Biochemist: The target is molybdopterin converting factor, subunit 1, from Bacillota.

Target sequence: MKIEVRLFAYFREGRDKKYFMEINKENITSRHILEELNIKVEEVAILLINGRDGKVDTLLKDGDVLSLFPPVGGG

Starting antibody Fv: VH: QVQLVQSGAEVKKPGASVKVSCKASGYTFTDYYMHWVRQAPGQGLEWMGYINLILGLIKYNEKFKGKATMTSDTSASTAYMELSSLRSDDTAVYYCARGLSNSHGMGYWGQGTTVTVSS VL: DIVMTQSPSTLSASVGDRVTITCKASQSIRKYLAWYQQKPGKAPKLLISDASKLQSGVPSRFSGSGSGTEFTLTISSLQPDDFATYFCQQILSAPFTFGQGTKLEIK

Predicted complex (target, then binder):
């Protein structure tokens, strides 16, 4: 499967703002992607799959776009 | 008990290749990351790359692209690193190390494999 | 690449001393820092993750602190087993660079 990952705000510090991943494995979730990018699940305020609210353990499929946002403001 | 057992010491001539193995036991091999780290004599530690065995992805330190090739055999719970076109400055101890699932550093290390390249 | 700079390079101390080792990052790594201990001829041993999280089996005399660009490893009362080389590592982004190391020697 091919997954696009978009990072926002401070998730871009020390990282690119966009990643394209080609994964030849089954049962892949956003949790696995977060670990590859070294982003802790508890740091994610908004997780979008194809522009809609997603859950971290939902299975990803070919062509999915994952967008990840940390908490905004008084951090 | 988690254990990483590496292949034995190697002595090579410049221009040769070497393939270091790292056999894992005591855990589910495909649930973690396997890192490779080198230490030249009298020097510090240098991160070479990892295999994300969960996703089947490999990330190299740019310094070692073209020098190192990382592979795995999941049926044998074994990771490999091959070094090509060896030079005397490739002389080092090479470690495999397992990363935690949440990428919190490397908690388990192999014993190291000494690779000596001499003319 | 994020450069990690340790100080001091060598530290001489006596059993019972309190020692502090400093690690500086060339840019913010928030709390994505690990500390390792290495004895001659041995693999490194992970002591601390996430700047301050003590690993299982590591004595409580070890502690870590810091965030952003400056971090410290503290040993509150040195024991004979603590004479070793210590490395920090940033674990925010690849390449996951190490500091140059701090050799802790008996005085």
């Amino acid at each position: 499967m091919k997954i696009e990952v978009r990072l926002f705000a401070y998730f871009r510090e020390g990282r690119d703002k966009k990643y394209f991943m080609e994964i030849n494995k089954e049962n892949i979730t956003s949790r696995h992607i977060l670990e590859e990018l070294n982003i802790k699940v508890e740091e994610v305020a908004i997780l979008l799959i194809n522009g809609r609210d997603g859950k971290v353990d939902t299975l990803l499929k070919d062509g999915d776009v994952l967008s990840l946002f940390p908490p905004v403001g008084g951090g | 008990q988690v254990q990483l057992v590496q292949s034995g010491a190697e002595v090579k001539k410049p221009g040769a290749s070497v393939k270091v193995s790292c056999k894992a036991s005591g855990y589910t091999f495909t649930d973690y990351y396997m890192h490779w780290v080198r230490q030249a004599p009298g020097q510090g530690l240098e991160w070479m790359g990892y295999i994300n065995l969960i996703l089947g992805l490999i990330k190299y330190n740019e310094k070692f692209k073209g020098k190192a090739t990382m592979t795995s055999d999941t049926s044998a719970s074994t990771a490999y690193m091959e070094l090509s076109s060896l030079r005397s400055d490739d002389t080092a101890v090479y470690y495999c190390a397992r990363g935690l699932s949440n990428s919190h550093g490397m908690g388990y290390w192999g014993q190291g494999t000494t690779v000596t390249v001499s003319s | 690449d994020i450069v990690m700079t340790q100080s001091p390079s060598t530290l001489s101390a006596s059993v019972g001393d309190r020692v502090t080792i400093t690690c500086k990052a060339s840019q913010s790594i928030r709390k994505y820092l690990a500390w390792y201990q290495q004895k001659p001829g041995k693999a490194p041993k992970l002591l601390i993750s996430d700047a301050s999280k003590l690993q299982s089996g590591v004595p409580s005399r070890f502690s870590g602190s810091g965030s952003g660009t400056e971090f410290t490893l503290t040993i509150s009362s040195l024991q004979p087993d603590d004479f070793a080389t210590y490395f920090c590592q940033q674990i925010l982004s690849a390449p996951f660079t190490f500091g140059q190391g701090t050799k802790l020697e008996i005085k």

Structural biologist: Every structure and outcome here is computed rather than measured in an experiment.

Biochemist: Numbering runs sequentially along each chain, with H: for heavy, L: for light and no prefix for the target. Round one pairs H:L55S with L:F96H. H:Leu55, in CDR-H2, rests against Ile23, Ile28, His32 and Glu36, while L:Phe96, in CDR-L3, grazes Asn38. I only have budget for improvements. Does this qualify?

Structural biologist: It doesn't; predicted binding drops sharply, and no reliable bound structure emerges. Serine probably leaves a hydrophobic patch uncovered, though either swap could be responsible.

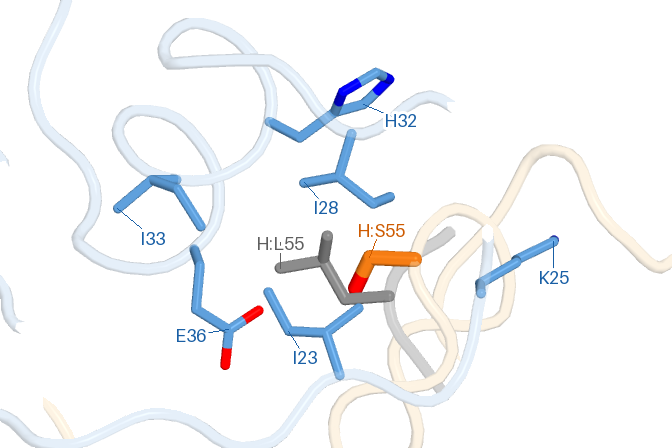
H:L55S near Ile23, Ile28, His32 and Glu36, with the old side chain gray, the new one orange and target residues blue. Each close-up shows one of several predicted models, with close polar atoms joined by dashes; the text goes by what most predictions agree on, which may be fewer bonds.

Biochemist: Round two tries H:N102V and L:R30Y. H:Asn102, in CDR-H3, brushes Glu35 and Asn38. L:Arg30, in CDR-L1, lies against Tyr10, near the likewise positive Arg15. True or false: binding stays about equal?

Structural biologist: True, as modelled, so the starting design stays. Valine meets Asn38, while tyrosine only skims Glu13. Relief from charge repulsion may offset the lost Tyr10 contact.

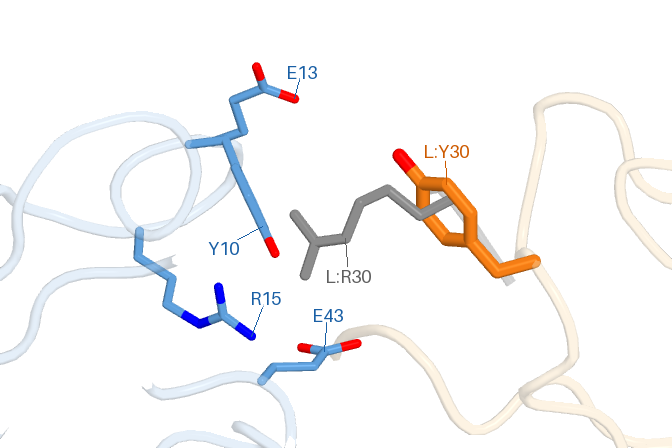
L:R30Y with target residues Tyr10, Glu13, Arg15 and Glu43.

Biochemist: Round three combines H:L55D, H:S101G and L:Y32N. H:Leu55 covers the isoleucine patch, and H:Ser101 touches Glu35. L:Tyr32 contacts Asn38 and Lys40, and hydrogen-bonds to Glu43 and the Asn38 backbone. A weaker or stronger partner?

Structural biologist: Much weaker, by prediction, with no dependable placement. Aspartate would put a negative charge beside both hydrophobic residues and Glu36, but losing the tyrosine's bonds could matter too.

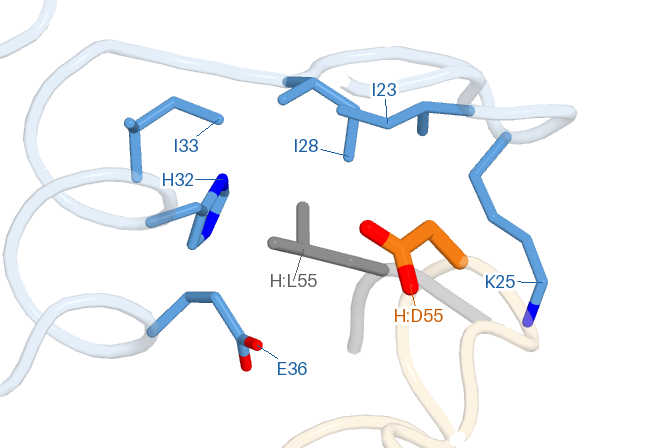
H:L55D laid onto the earlier design's pose, near Ile23, Ile28, His32 and Glu36.

Biochemist: Round four brings H:Y33D, L:R30Y and L:L92W. H:Tyr33, in CDR-H1, hydrogen-bonds to the Glu36 side chain and the backbones of Glu35 and Glu36. L:Arg30 meets Tyr10, and L:Leu92 lightly touches Glu13, Arg15 and Asn38. Does this improve, impair or maintain binding?

Structural biologist: It is expected to impair it. The complex is too uncertain to assign contacts, but an aspartate facing two glutamates plausibly causes repulsion.

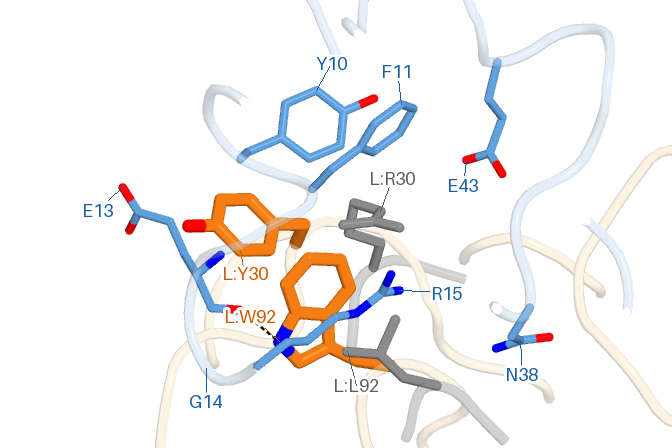
L:L92W and L:R30Y with target residues Tyr10, Glu13, Arg15 and Asn38.

Biochemist: Round five is L:I91D alone, in CDR-L3, where the isoleucine's backbone hydrogen-bonds to Asn38. Does it earn a place in my budget?

Structural biologist: No; predicted binding is flat, and the swap is set aside. The backbone bond survives, as it needs no particular side chain. H:Tyr33 gains packing against Glu35, and H:His104 reaches Glu35 and Asn38, without evident benefit.

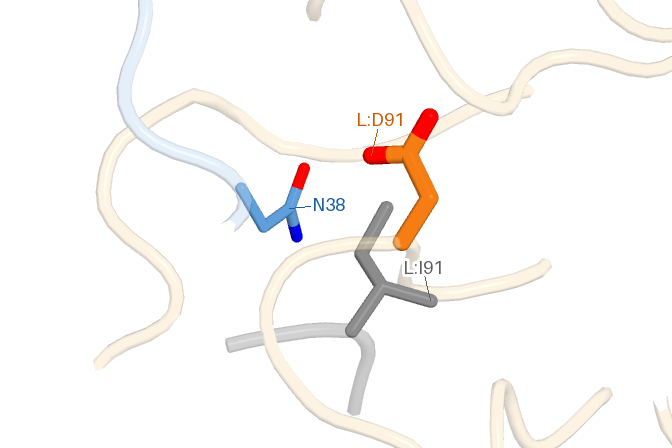
L:I91D beside the target's Asn38.

Biochemist: Round six tries H:N52Y and H:H104E. H:Asn52 hydrogen-bonds to Glu36, and H:His104 has no consistent partner. I claim this binds about as well as the best design so far. True or false?

Structural biologist: False; it is predicted to bind far worse, with no settled orientation. Tyrosine may crowd Glu36, and glutamate adds negative charge near an acidic helix. I can't separate those effects.

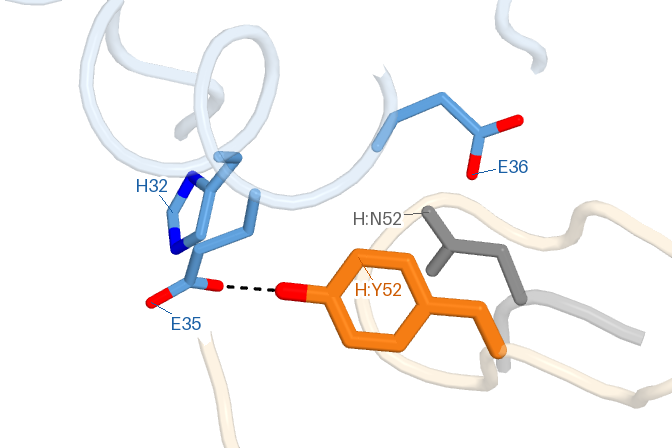
H:N52Y with target residues His32, Glu35 and Glu36.

Biochemist: Round seven has H:Y50W, H:L57N and L:Q27Y. H:Tyr50 and H:Leu57 both lean on Glu36, the tyrosine also hydrogen-bonding to it. L:Gln27 makes no lasting contact. Weaker or stronger?

Structural biologist: Far weaker, the predictions suggest, and they give no trustworthy complex. Two of the swaps disturb the surroundings of Glu36, which seems the likeliest cause.

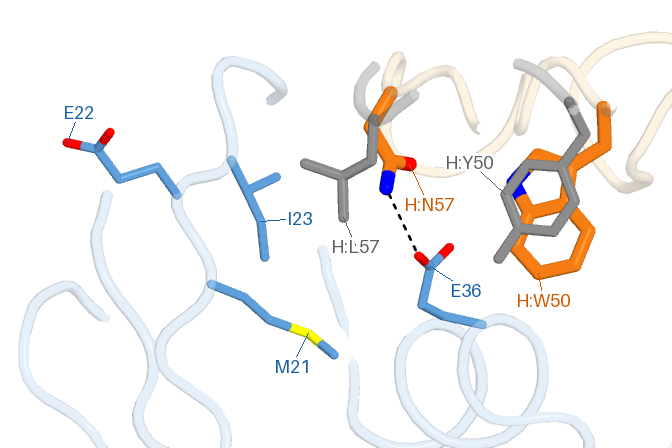
H:L57N and H:Y50W with target residues Met21, Glu22, Ile23 and Glu36.

Biochemist: Round eight pairs H:L55D with H:L57Y, replacing the leucine on the isoleucine patch and its neighbour on Glu36. What is your estimate?

Structural biologist: Binding is predicted to suffer badly, and the arrangement is unresolved. Every variant with a polar replacement for H:Leu55 fares far worse, suggesting that the patch needs a hydrophobic partner, although none changes that position alone.

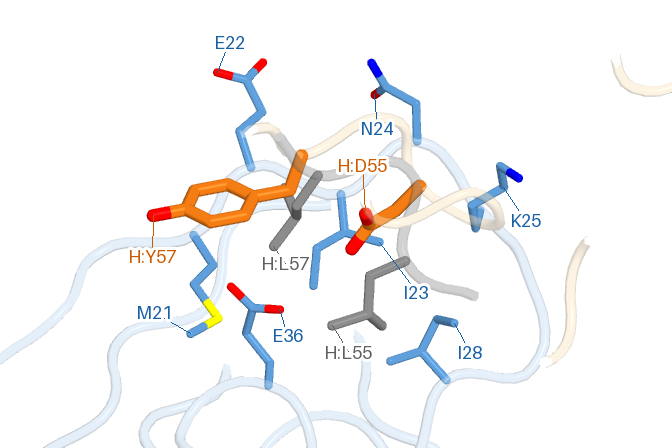
H:L55D and H:L57Y laid onto the earlier design's pose, near Ile23, Lys25, Ile28 and Glu36.

Biochemist: Round nine is H:S101K, at the CDR-H3 serine touching Glu35. Is it an improvement worth paying for?

Structural biologist: No; computed binding hardly moves, so serine stays. Despite its opposite charge, lysine finds no stable contact with Glu35 or any other target residue. H:His104 picks up Asn38, perhaps compensating.

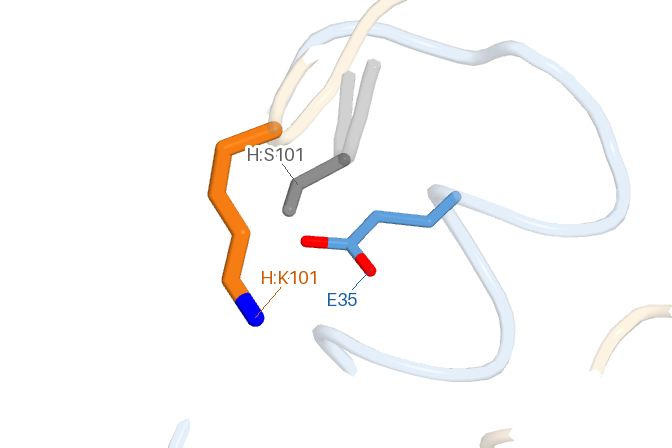
H:S101K with the target's Glu35.

Biochemist: Round ten combines H:G56K and L:R30F. H:Gly56 just reaches Lys25, and L:Arg30 sits against Tyr10. True or false: binding is about unchanged?

Structural biologist: False; modelled binding is much worse, and the new contacts can't be read. Lysine might repel Lys25 or strain a CDR-H2 turn that suits glycine, though phenylalanine may contribute.

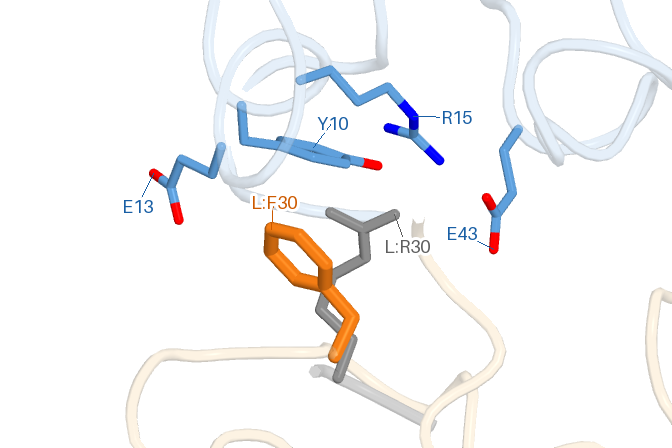
L:R30F with target residues Tyr10, Glu13, Arg15 and Glu43.

Biochemist: Round eleven uses H:G56W, L:R30Y and L:L92D. That changes the glycine near Lys25, the arginine on Tyr10 and the leucine skimming Glu13, Arg15 and Asn38. A stronger or weaker partner?

Structural biologist: Much weaker in the prediction, without a convincing binding mode. L:R30Y is tolerated in round two, so suspicion falls on losing the glycine again, or on placing aspartate near Glu13.

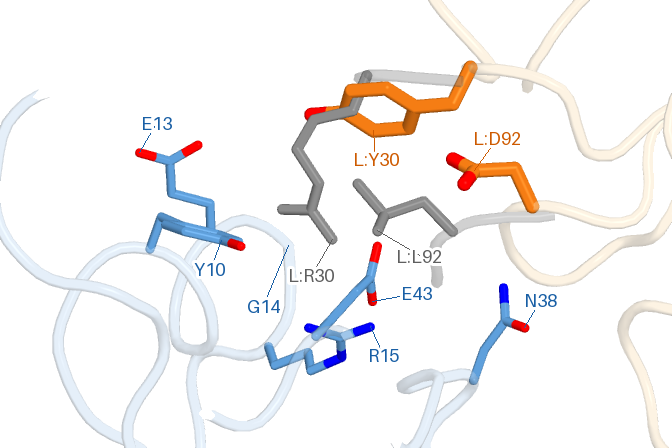
L:R30Y and L:L92D with target residues Tyr10, Glu13, Arg15 and Asn38.

Biochemist: Round twelve is H:N102K, where asparagine brushes Glu35 and Asn38. Would you expect binding to rise, fall or hold?

Structural biologist: It is expected to hold, so the starting design remains the best design so far. Lysine only grazes Glu35, apparently too loosely for its charge to help.

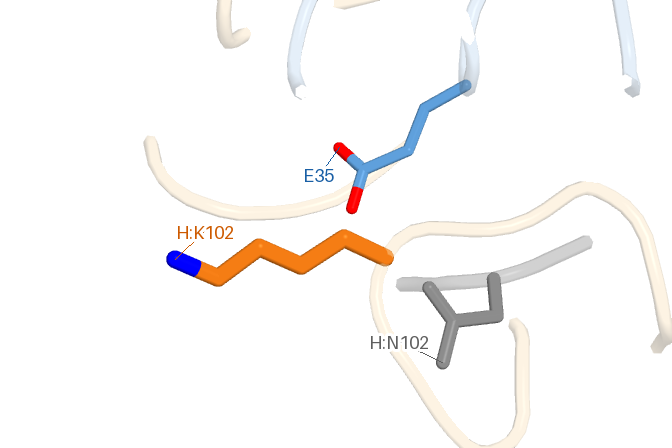
H:N102K near Glu35, with the old binder laid onto the new pose.

Biochemist: Round thirteen joins H:Y33I to L:I91D. H:Tyr33 hydrogen-bonds to Glu35 and Glu36, and the L:Ile91 backbone to Asn38. Does this qualify for my budget?

Structural biologist: It qualifies; predicted binding rises greatly, and both swaps carry forward. Isoleucine only brushes Glu35, and aspartate keeps the backbone bond. H:Tyr50 gains a hydrogen bond to the Glu36 backbone, and H:His104 bonds to and rests against Asn38, while L:Tyr32 loses its packing there.

Since L:I91D alone changes little, the gain seems to need H:Y33I, by itself or in combination. A smaller, uncharged residue may let the acidic helix settle better, without the repulsion expected from H:Y33D.

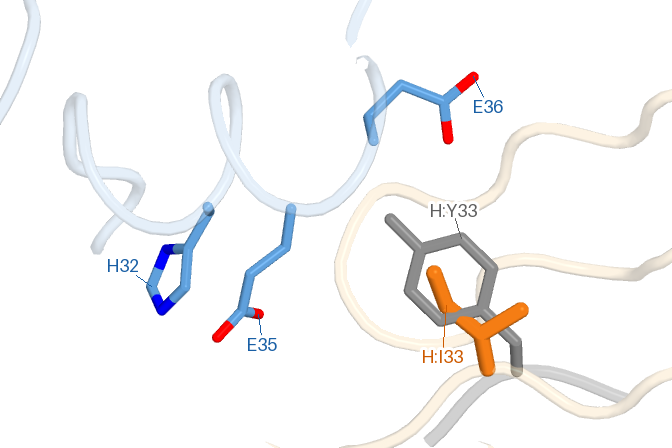
H:Y33I with target residues His32, Glu35 and Glu36.

Biochemist: Round fourteen adds H:Y50W and H:S101T to that design. H:Tyr50 holds Glu36 by both side chain and backbone, and H:Ser101 is in faint contact with Glu35. About equal binding: true or false?

Structural biologist: False; computed binding is worse, and neither swap is kept. Tryptophan lies against Glu36 and Asn38 without those hydrogen bonds, and threonine has no regular partner. New backbone bonds run from L:Lys31 to Lys40 and from L:Leu92 to Arg15, but L:Tyr32 loses its bond to Asn38. The missing H:Tyr50 hydroxyl is a plausible cause.

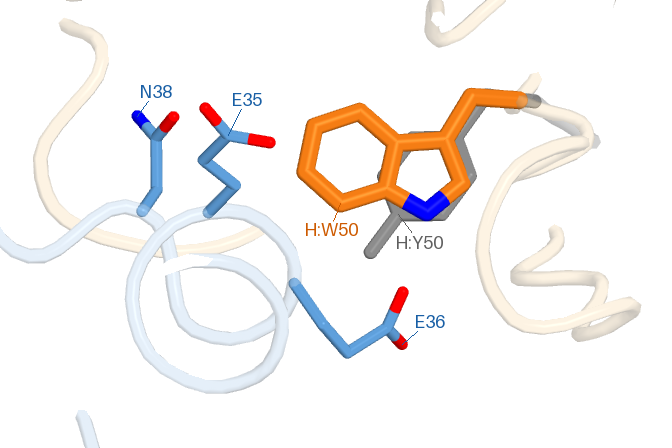
H:Y50W with target residues Glu35, Glu36 and Asn38.

Biochemist: Round fifteen tries H:H104T, L:L92W and L:S93Y. H:His104 bonds to Asn38 and touches Lys40. L:Leu92 skims Glu13 and Arg15, and L:Ser93 sits on Gly14, bonding to its backbone. Weaker or stronger?

Structural biologist: Stronger, as predicted, making this the best design so far. Tryptophan lies against Tyr10 and Arg15, its backbone bonding to Arg15, and tyrosine covers Glu13 and Gly14. Threonine makes no consistent contact, but H:Asn102 now engages Lys40 and Val41. L:Arg30 is no longer close to Arg15, while L:Tyr32 loses its Asn38 bond.

The aromatics probably cover this surface more fully, though no swap can take sole credit. L:L92W also appears in round four, where H:Y33D may mask any benefit.

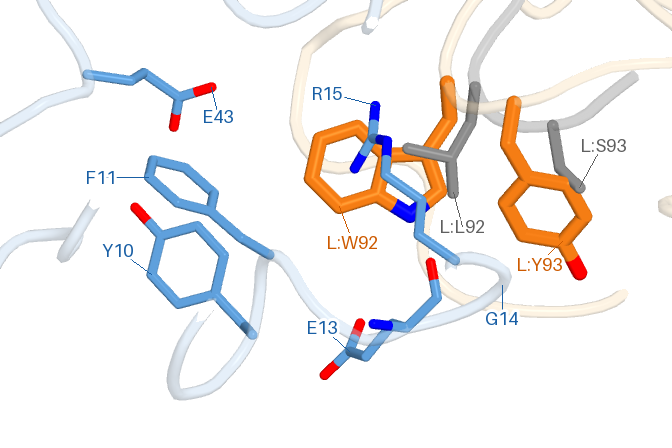
L:L92W and L:S93Y with target residues Tyr10, Glu13, Gly14 and Arg15.

Biochemist: Round sixteen is L:F96S. The phenylalanine now presses against Asn38. Does that improve, impair or maintain binding?

Structural biologist: It improves predicted binding, and the swap is kept. Serine has no persistent target contact, but hydrogen bonds appear from H:Thr104 to Lys40 and from L:Trp92 to Glu13. The benefit looks indirect: removing the ring may give neighbouring loops room to adjust.

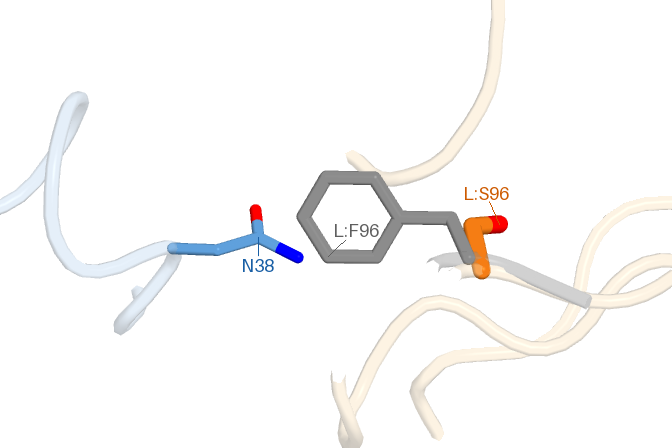
L:F96S with the target's Asn38.

Biochemist: Round seventeen is H:N102Y. H:Asn102 now nestles against Lys40 and Val41, hydrogen-bonding to Glu42, to the Val41 backbone and, through its own backbone, to Glu35. Does this merit my budget?

Structural biologist: It doesn't; predicted binding goes down, so asparagine stays. Tyrosine trades that network for contact with Arg31. This position accepts valine or lysine while loosely engaged, but now seems to need a compact polar group.

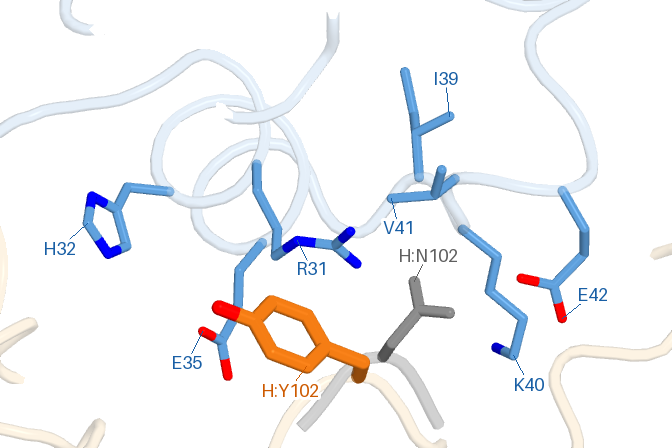
H:N102Y with target residues Arg31, Glu35, Lys40, Val41 and Glu42.

Biochemist: Which design is best overall?

Structural biologist: The one from round sixteen, predicted to bind far better than the start, with a confidently modelled interface. It carries H:Y33I, H:H104T, L:I91D, L:L92W, L:S93Y and L:F96S.

Final sequence: VH: QVQLVQSGAEVKKPGASVKVSCKASGYTFTDYIMHWVRQAPGQGLEWMGYINLILGLIKYNEKFKGKATMTSDTSASTAYMELSSLRSDDTAVYYCARGLSNSTGMGYWGQGTTVTVSS VL: DIVMTQSPSTLSASVGDRVTITCKASQSIRKYLAWYQQKPGKAPKLLISDASKLQSGVPSRFSGSGSGTEFTLTISSLQPDDFATYFCQQDWYAPSTFGQGTKLEIK

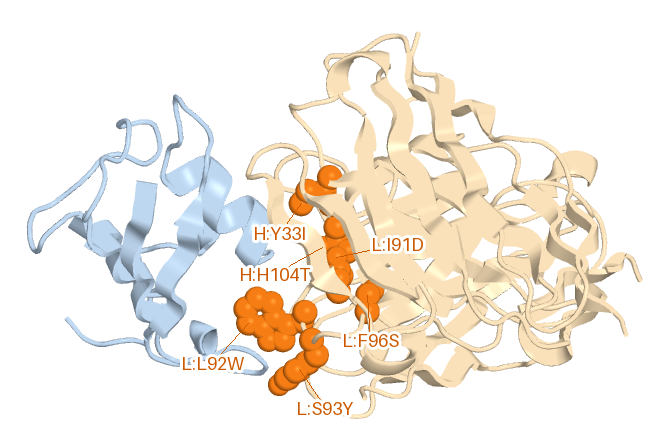
The whole final complex, with the target pale blue, the binder pale orange and side chains that differ from the start as orange spheres.

Biochemist: What does this target want from a binder?

Structural biologist: The predictions favor neutral hydrogen-bond donors around Glu36, supplied by H:Tyr50 and H:Asn52, with H:Leu57 alongside and hydrophobic H:Leu55 covering Ile23 and Ile28. Modest, nonpolar H:Ile33 suits the spot beside Glu35. From Asn38 to Glu43 they favor polar partners: L:Asp91 for Asn38, L:Asp50 for a salt bridge to Lys40, H:Asn102 for Val41 and Glu42, and L:Tyr32 and L:Arg30 for Glu43. Aromatic L:Trp92 and L:Tyr93 cover the stretch from Tyr10 to Arg15, with small L:Ser96 apparently leaving room.

They disfavor polar replacements for H:Leu55, large residues in place of H:Gly56, added negative charge facing the acidic helix, and bigger rings replacing H:Tyr50, H:Asn52 or H:Asn102. Most of those warnings come from combined swaps, so the blame on any one position remains an inference.